The binder covers a largely nonpolar surface of an mRNA interferase, where strands, loops and two helical stretches present leucines, a valine, a tyrosine and a methionine among some polar and charged side chains.

Target sequence: MAAKYAPERGDIVWLTFDPQAGHEQAGRRPALVLSPKAYNAKTSLALICPITSQTKGYPFEVALPNGHVNGVILADQVRNLDWTARRAEKISSVSDEVLSEVLAKLSALM

Starting minibinder, 78 residues: PTVPEALAEELRRARENPDVFGSPRFLRLFRLAREAAERADGGELEVEEDEEGVIVPPMTERQLTMFLLFNLIRPFLQ

Folding the sequences together gives this model.
Amino acid sequence: MAAKYAPERGDIVWLTFDPQAGHEQAGRRPALVLSPKAYNAKTSLALICPITSQTKGYPFEVALPNGHVNGVILADQVRNLDWTARRAEKISSVSDEVLSEVLAKLSALM
Amino acid sequence: PTVPEALAEELRRARENPDVFGSPRFLRLFRLAREAAERADGGELEVEEDEEGVIVPPMTERQLTMFLLFNLIRPFLQ
């Protein structure tokens, strides 16, 4: 029996946002996974950055190369979310270079 | 020791040995930290103690998120 998917650091996933706790807009949104798979699998949580197609030129935007998901990673909007409840589905993975850029921008916030 | 101190030590060990994330000690400490964060976000500032006498100070969910990021991903001094 194969293990159920768990997000891995560097994965881009669809996440479903459920408005039950608030009146946030529901729907599937892409996000970059920052936390390692071992953490994600054991905790059912993942540290993620959302991805948006609406590029504004903010300093914390990290551009994605053209591919399955296009747009920018919002490095300053890290959240710790229950990926199982949000029905995470892998889309693709980023390069180590993109991941390092996100982490570098995050370090400026600490 | 506080939960953040004990959890940081477990997260440090996990960098070299990912099996730590499945250990009973890590999962207990992590659950305590998450539960305390939910109460802190709701405005309740309760201090708890686990069965080993470890103090659970209130951290908001945002504070816990940044704590985890610092310990799991990559600390950067900028």
């Amino acid at each position: 029996m194969a293990a159920k998917y768990a997000p891995e650091r560097g994965d881009i996933v669809w996440l479903t946002f459920d408005p039950q706790a608030g009146h946030e807009q529901a729907g599937r949104r892409p996000a970059l996974v920052l936390s390692p798979k071992a953490y994600n699998a054991k905790t059912s949580l993942a540290l993620i950055c959302p991805i948006t197609s609406q590029t504004k030129g903010y300093p914390f935007e990290v551009a994605l190369p053209n591919g399955h998901v296009n747009g920018v990673i919002l490095a300053d909007q890290v959240r710790n979310l229950d990926w199982t409840a949000r029905r995470a589905e892998k889309i693709s993975s980023v390069s180590d270079e993109v991941l390092s850029e996100v982490l570098a921008k995050l370090s400026a916030l600490m | 020791p506080t939960v953040p101190e004990a959890l940081a030590e477990e997260l440090r060990r996990a960098r070299e040995n990912p099996d730590v994330f499945g250990s009973p000690r890590f999962l207990r400490l992590f659950r305590l930290a998450r539960e305390a964060a939910e109460r802190a976000d709701g405005g309740e500032l309760e201090v708890e103690e686990d069965e080993e006498g470890v103090i659970v100070p209130p951290m908001t969910e945002r504070q816990l998120t940044m704590f985890l990021l610092f310990n799991l991903i990559r600390p950067f001094l900028q």

All structures and effects on binding here come from computer prediction, not measurement. Each round changes the running best, initially the starting design.

Problem: Binder loop residue F76 only grazes target L103. What does F76->M do?

Solution: The variant ranks higher and becomes the running best. M76 rests on target P36, while binder R74 gains target M110 and binder I73 loses target L103. A flexible chain probably fits here more easily than a ring.

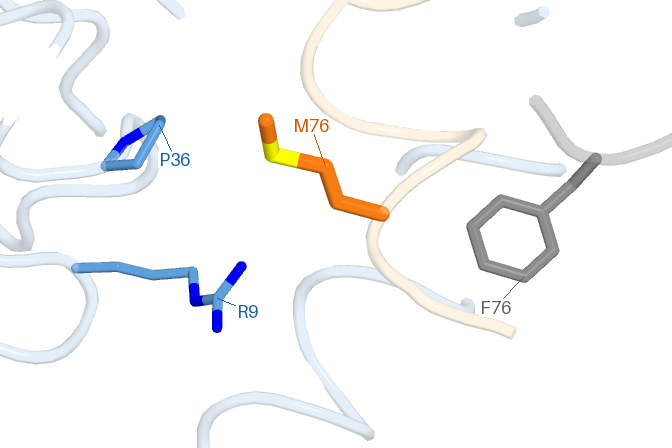
F76->M near target R9 and P36, with the old binder laid onto the new pose, the old side chain gray, the new one orange and target residues blue. In every panel, a dashed line is a polar contact in that particular model; the text goes by what most predictions agree on, which may be fewer bonds.

Problem: Binder F26, in the third helix, lightly brushes target T43. How does F26->V fare?

Solution: It ranks far lower and is dropped. No reliable bound arrangement emerges. So faint a contact hardly explains this; the ring may support the binder's own fold.

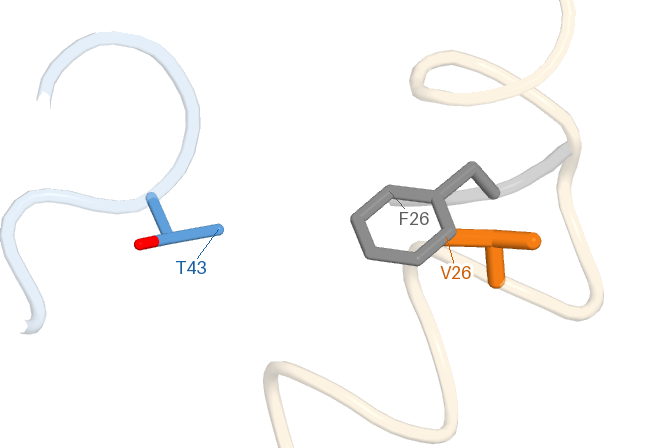
F26->V beside target T43.

Problem: Binder F21 lies against target A38, Y39 and K42, and binder F30 against target Y39, T43 and L45. What follows from F21->Q + F30->Y?

Solution: Predicted binding is far worse, so the running best stands. The binder cannot be placed with confidence. Added polarity may disrupt packing around target Y39, though this round cannot separate the changes.

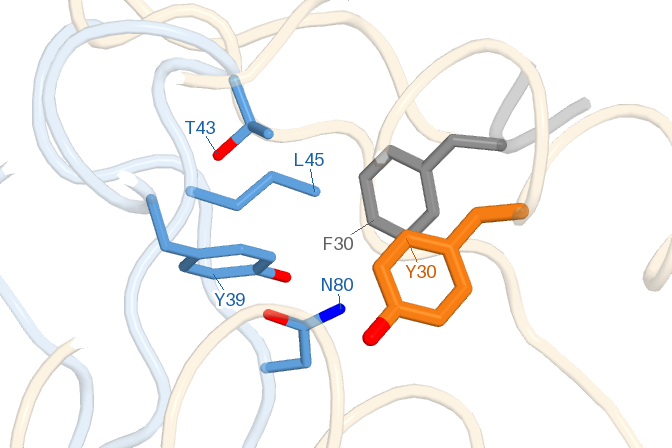
F30->Y with target Y39, T43, L45 and N80, the variant laid onto the earlier design's pose.

Problem: Binder M76 sits on target P36. What happens with M76->Y?

Solution: The design ranks far lower, and methionine stays. Its pose is uncertain, but the result fits the idea that aromatic rings suit this loop position poorly.

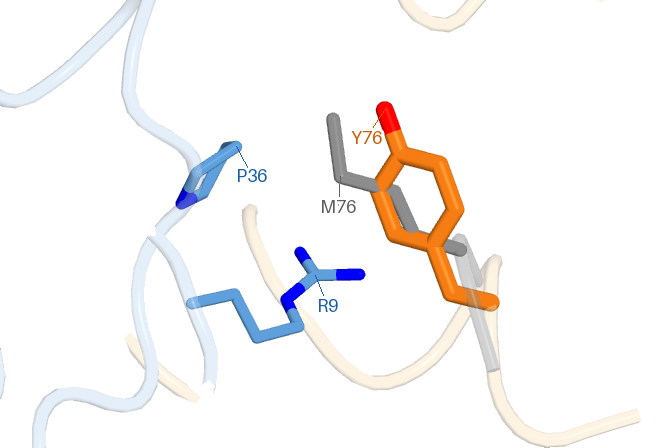
M76->Y near target R9 and P36.

Problem: Binder F30 contacts target Y39, T43 and L45. What does F30->Y do alone?

Solution: It is predicted to bind far worse and is set aside. Y30 keeps target L45 and hydrogen-bonds to target Y39 and N80. Those bonds may not repay the cost of stripping water from the hydroxyl and fitting it into the interface.

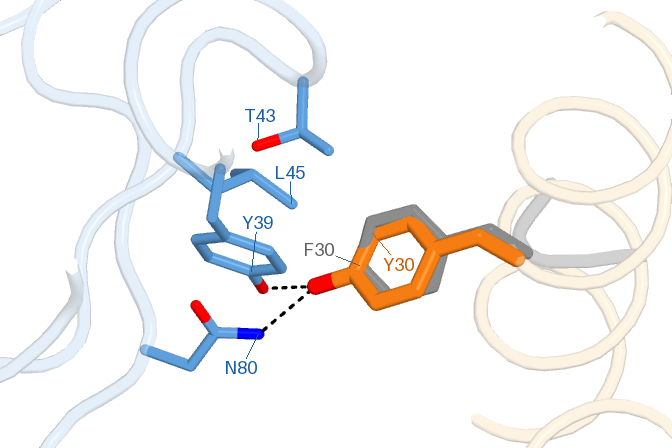
F30->Y among target Y39, T43, L45 and N80.

Problem: Binder F70, in the fourth helix, just reaches target M110. How does F70->R compare?

Solution: It ranks higher and is carried forward. Both R70 and binder L69 now press against target M110. Arginine's long stem plausibly covers the methionine while its charged tip stays in water.

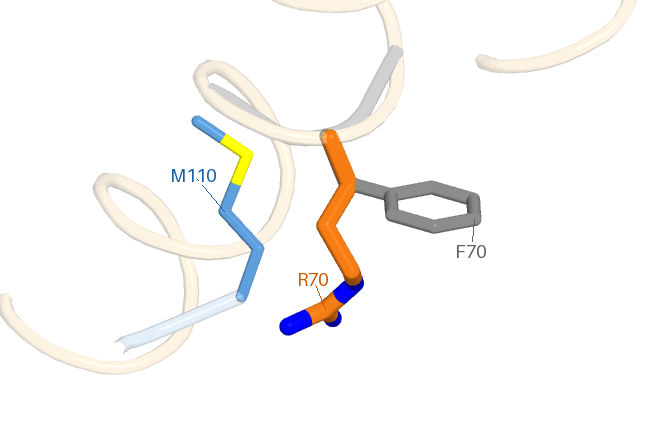
F70->R beside target M110.

Problem: Binder L69 meets target V78, L106 and M110, and binder L77 meets target L103. What comes of L69->A + L77->R?

Solution: The pair ranks lower and is not kept. A69 only skims target L47, L106 and M110, and R77 finds no lasting partner. Lost nonpolar packing at either position probably outweighs gains elsewhere, including a backbone hydrogen bond from binder L72 to target R9.

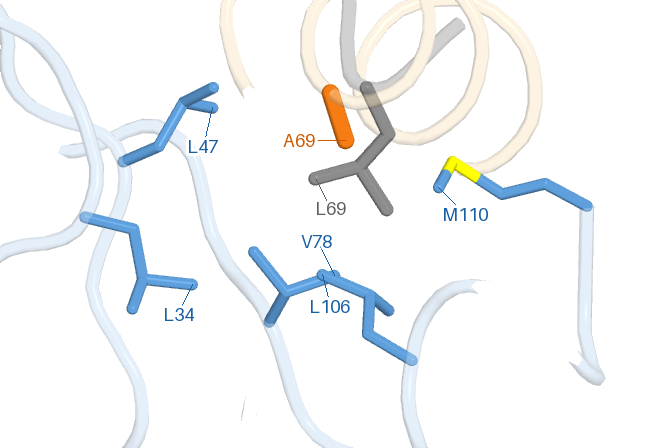
L69->A with target L34, L47, V78, L106 and M110.

Problem: In the binder's fourth helix, I73 touches target S35 and L47, and R74 touches target M110. Where does I73->V + R74->L rank?

Solution: Higher, making it the running best. V73 shifts to target L34 and L74 holds target M110, while binder M66 gains target M110 and binder L69 gains target L47. The smaller valine may let the helix settle, or leucine may suit the methionine better; neither is tested alone.

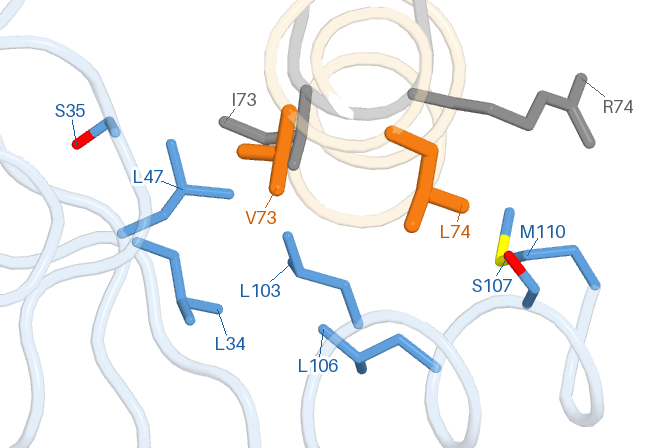
I73->V + R74->L with target L34, S35, L47, M110 and nearby residues.

Problem: Binder L74 leans on target M110, and binder L77 on target L103. What is the effect of L74->V + L77->A?

Solution: Predicted binding is about the same, and both leucines stay. The smaller side chains keep those partners, suggesting that neither position needs leucine's full bulk.

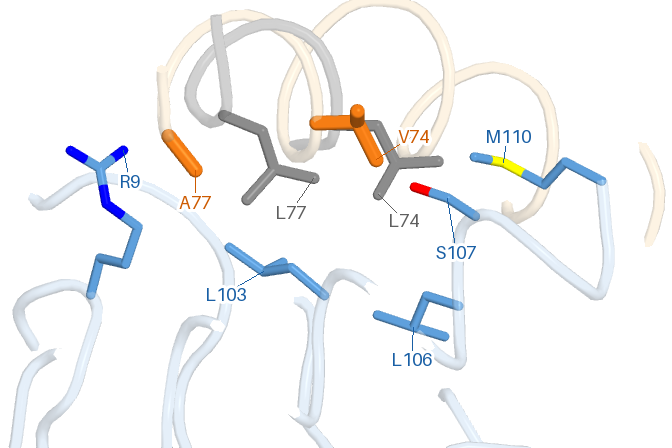
L74->V + L77->A with target R9, L103, L106, S107 and M110.

Problem: Binder T65, in the fourth helix, sits against target V78. How does T65->Y turn out?

Solution: It ranks far lower and is discarded. The prediction yields no dependable pose, perhaps because a large ring cannot fit where threonine does.

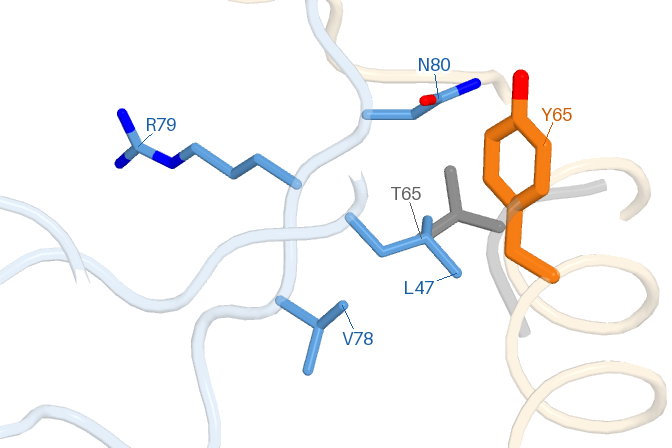
T65->Y near target L47, V78, R79 and N80.

Problem: Binder M76 now contacts target R9 and P36. What does M76->L bring?

Solution: The ranking is essentially unchanged, so M76 remains. Leucine touches the same residues, and either nonaromatic, nonpolar chain seems adequate.

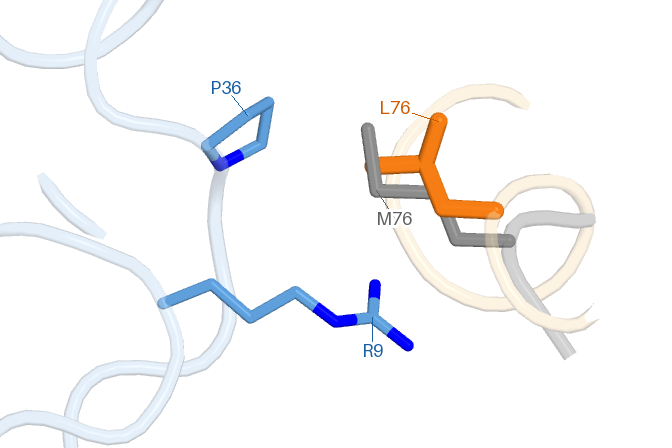
M76->L beside target R9 and P36.

Problem: Binder loop residue L77 rests on target L103. What about L77->F?

Solution: It ranks about level with the running best, which stands. F77 also lies on target L103, so this position appears to accept nonpolar side chains of varied size.

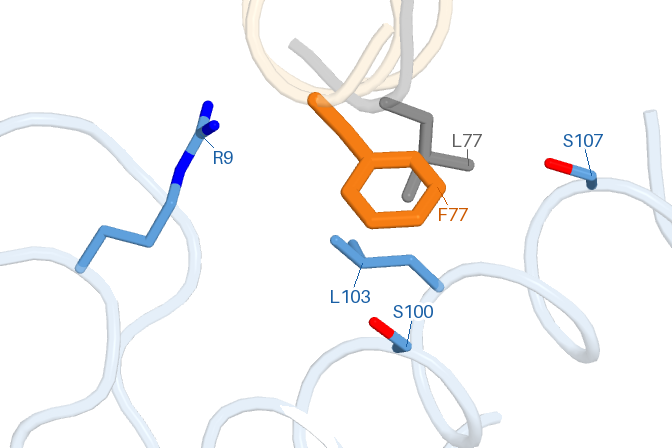
L77->F with target R9, S100, L103 and S107.

Problem: Binder L69 nestles among target L47, V78 and L106. How does L69->V perform?

Solution: Predicted binding hardly moves, and leucine is retained. V69 keeps target V78 and L106 but loses target L47, which binder V73 picks up, possibly compensating.

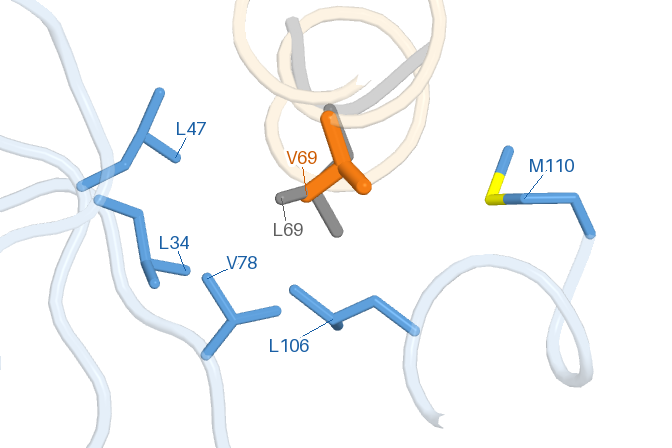
L69->V with target L34, L47, V78, L106 and M110.

Problem: Binder F26 grazes target Y39 and T43, while binder L72 lies on target P36 and Y39. What results from F26->Y + L72->F?

Solution: The variant is predicted to bind far worse and is dropped. Y26 still brushes target Y39, and F72 keeps both partners, so the contacts explain little. Either the added hydroxyl or the bulkier ring could be responsible.

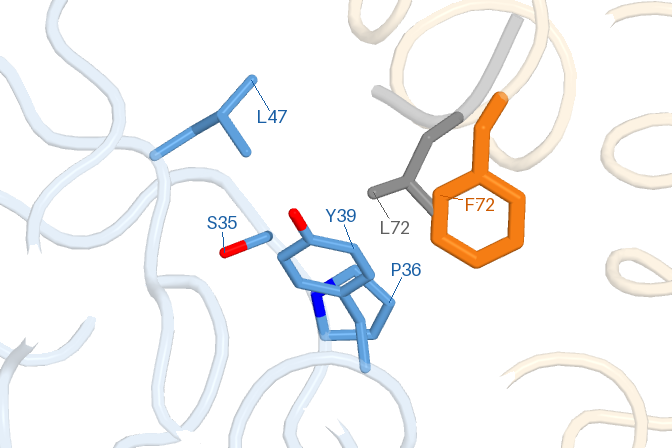
L72->F with target S35, P36, Y39 and L47.

Problem: In the binder's third helix, F30 touches target Y39, T43 and L45, while G42 has no consistent target contact. What does F30->M + G42->R do?

Solution: This pair ranks higher and is adopted. M30 keeps only target Y39, but binder F26 now settles on target Y39 and binder L27 on target T43. Methionine may give its neighbors room. R42 has no regular target partner, yet replacing glycine could steady the helix, so the credit cannot be assigned.

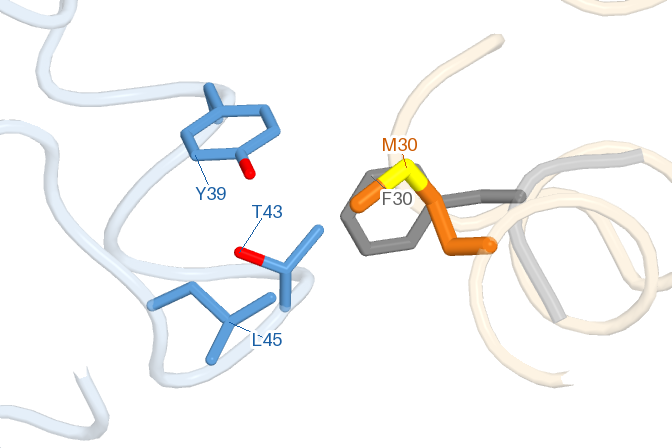
F30->M with target Y39, T43 and L45.

Problem: Binder F21 covers target A38, Y39 and K42, and binder R34 touches target L45. How does F21->L + R34->Q compare?

Solution: It ranks about the same and is not carried forward. L21 loses target K42, Q34 keeps target L45, and binder E61 forms a salt bridge with target R79. Most of the packing survives, which may explain the tie.

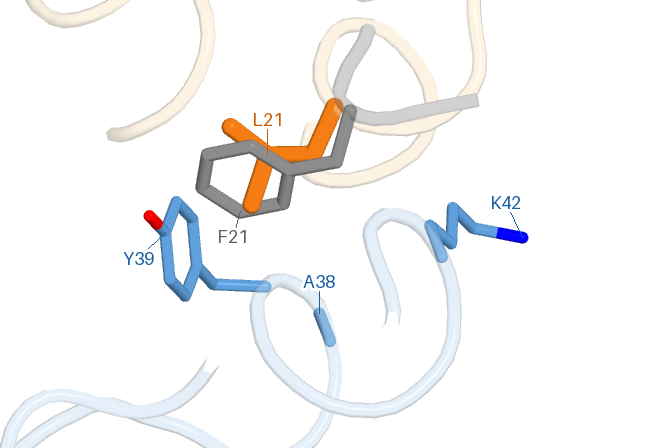
F21->L with target A38, Y39 and K42.

The overall best design carries F30->M + G42->R + F70->R + I73->V + R74->L + F76->M. It ranks far higher than the start, and its interface is predicted with confidence.

Its sequence: PTVPEALAEELRRARENPDVFGSPRFLRLMRLAREAAERADRGELEVEEDEEGVIVPPMTERQLTMFLLRNLVLPMLQ

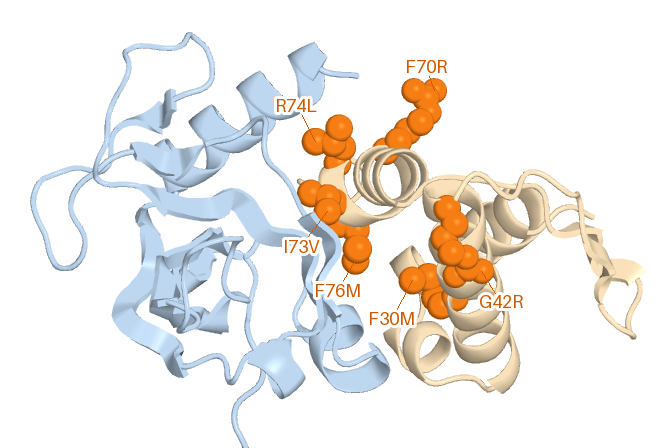
The whole final complex, target pale blue and binder pale orange, with side chains that differ from the start as orange spheres.

For this target, the predictions favor a mostly aliphatic face on the binder's fourth helix: L68, L69, L72 and V73 over target L34, P36, Y39, L47, V78 and L106, with compact binder T65 beside target V78 and R79. Binder M66, R70 and L74 gather around target M110, with arginine preferred to phenylalanine at position 70. In the following loop, they favor methionine or leucine at 76 against target P36, and accept small or large nonpolar residues at 77 against target L103.

A second patch, binder F21, F26, L27 and M30, covers the target helix bearing Y39 and T43. Here the predictions favor phenylalanine at 26, tolerate leucine at 21, and favor methionine at 30 when paired with arginine at 42. They argue against tyrosine at binder positions 30, 65 and 76, even where it adds hydrogen bonds, and against valine at 26. They also disfavor the pairs L69->A + L77->R and F26->Y + L72->F.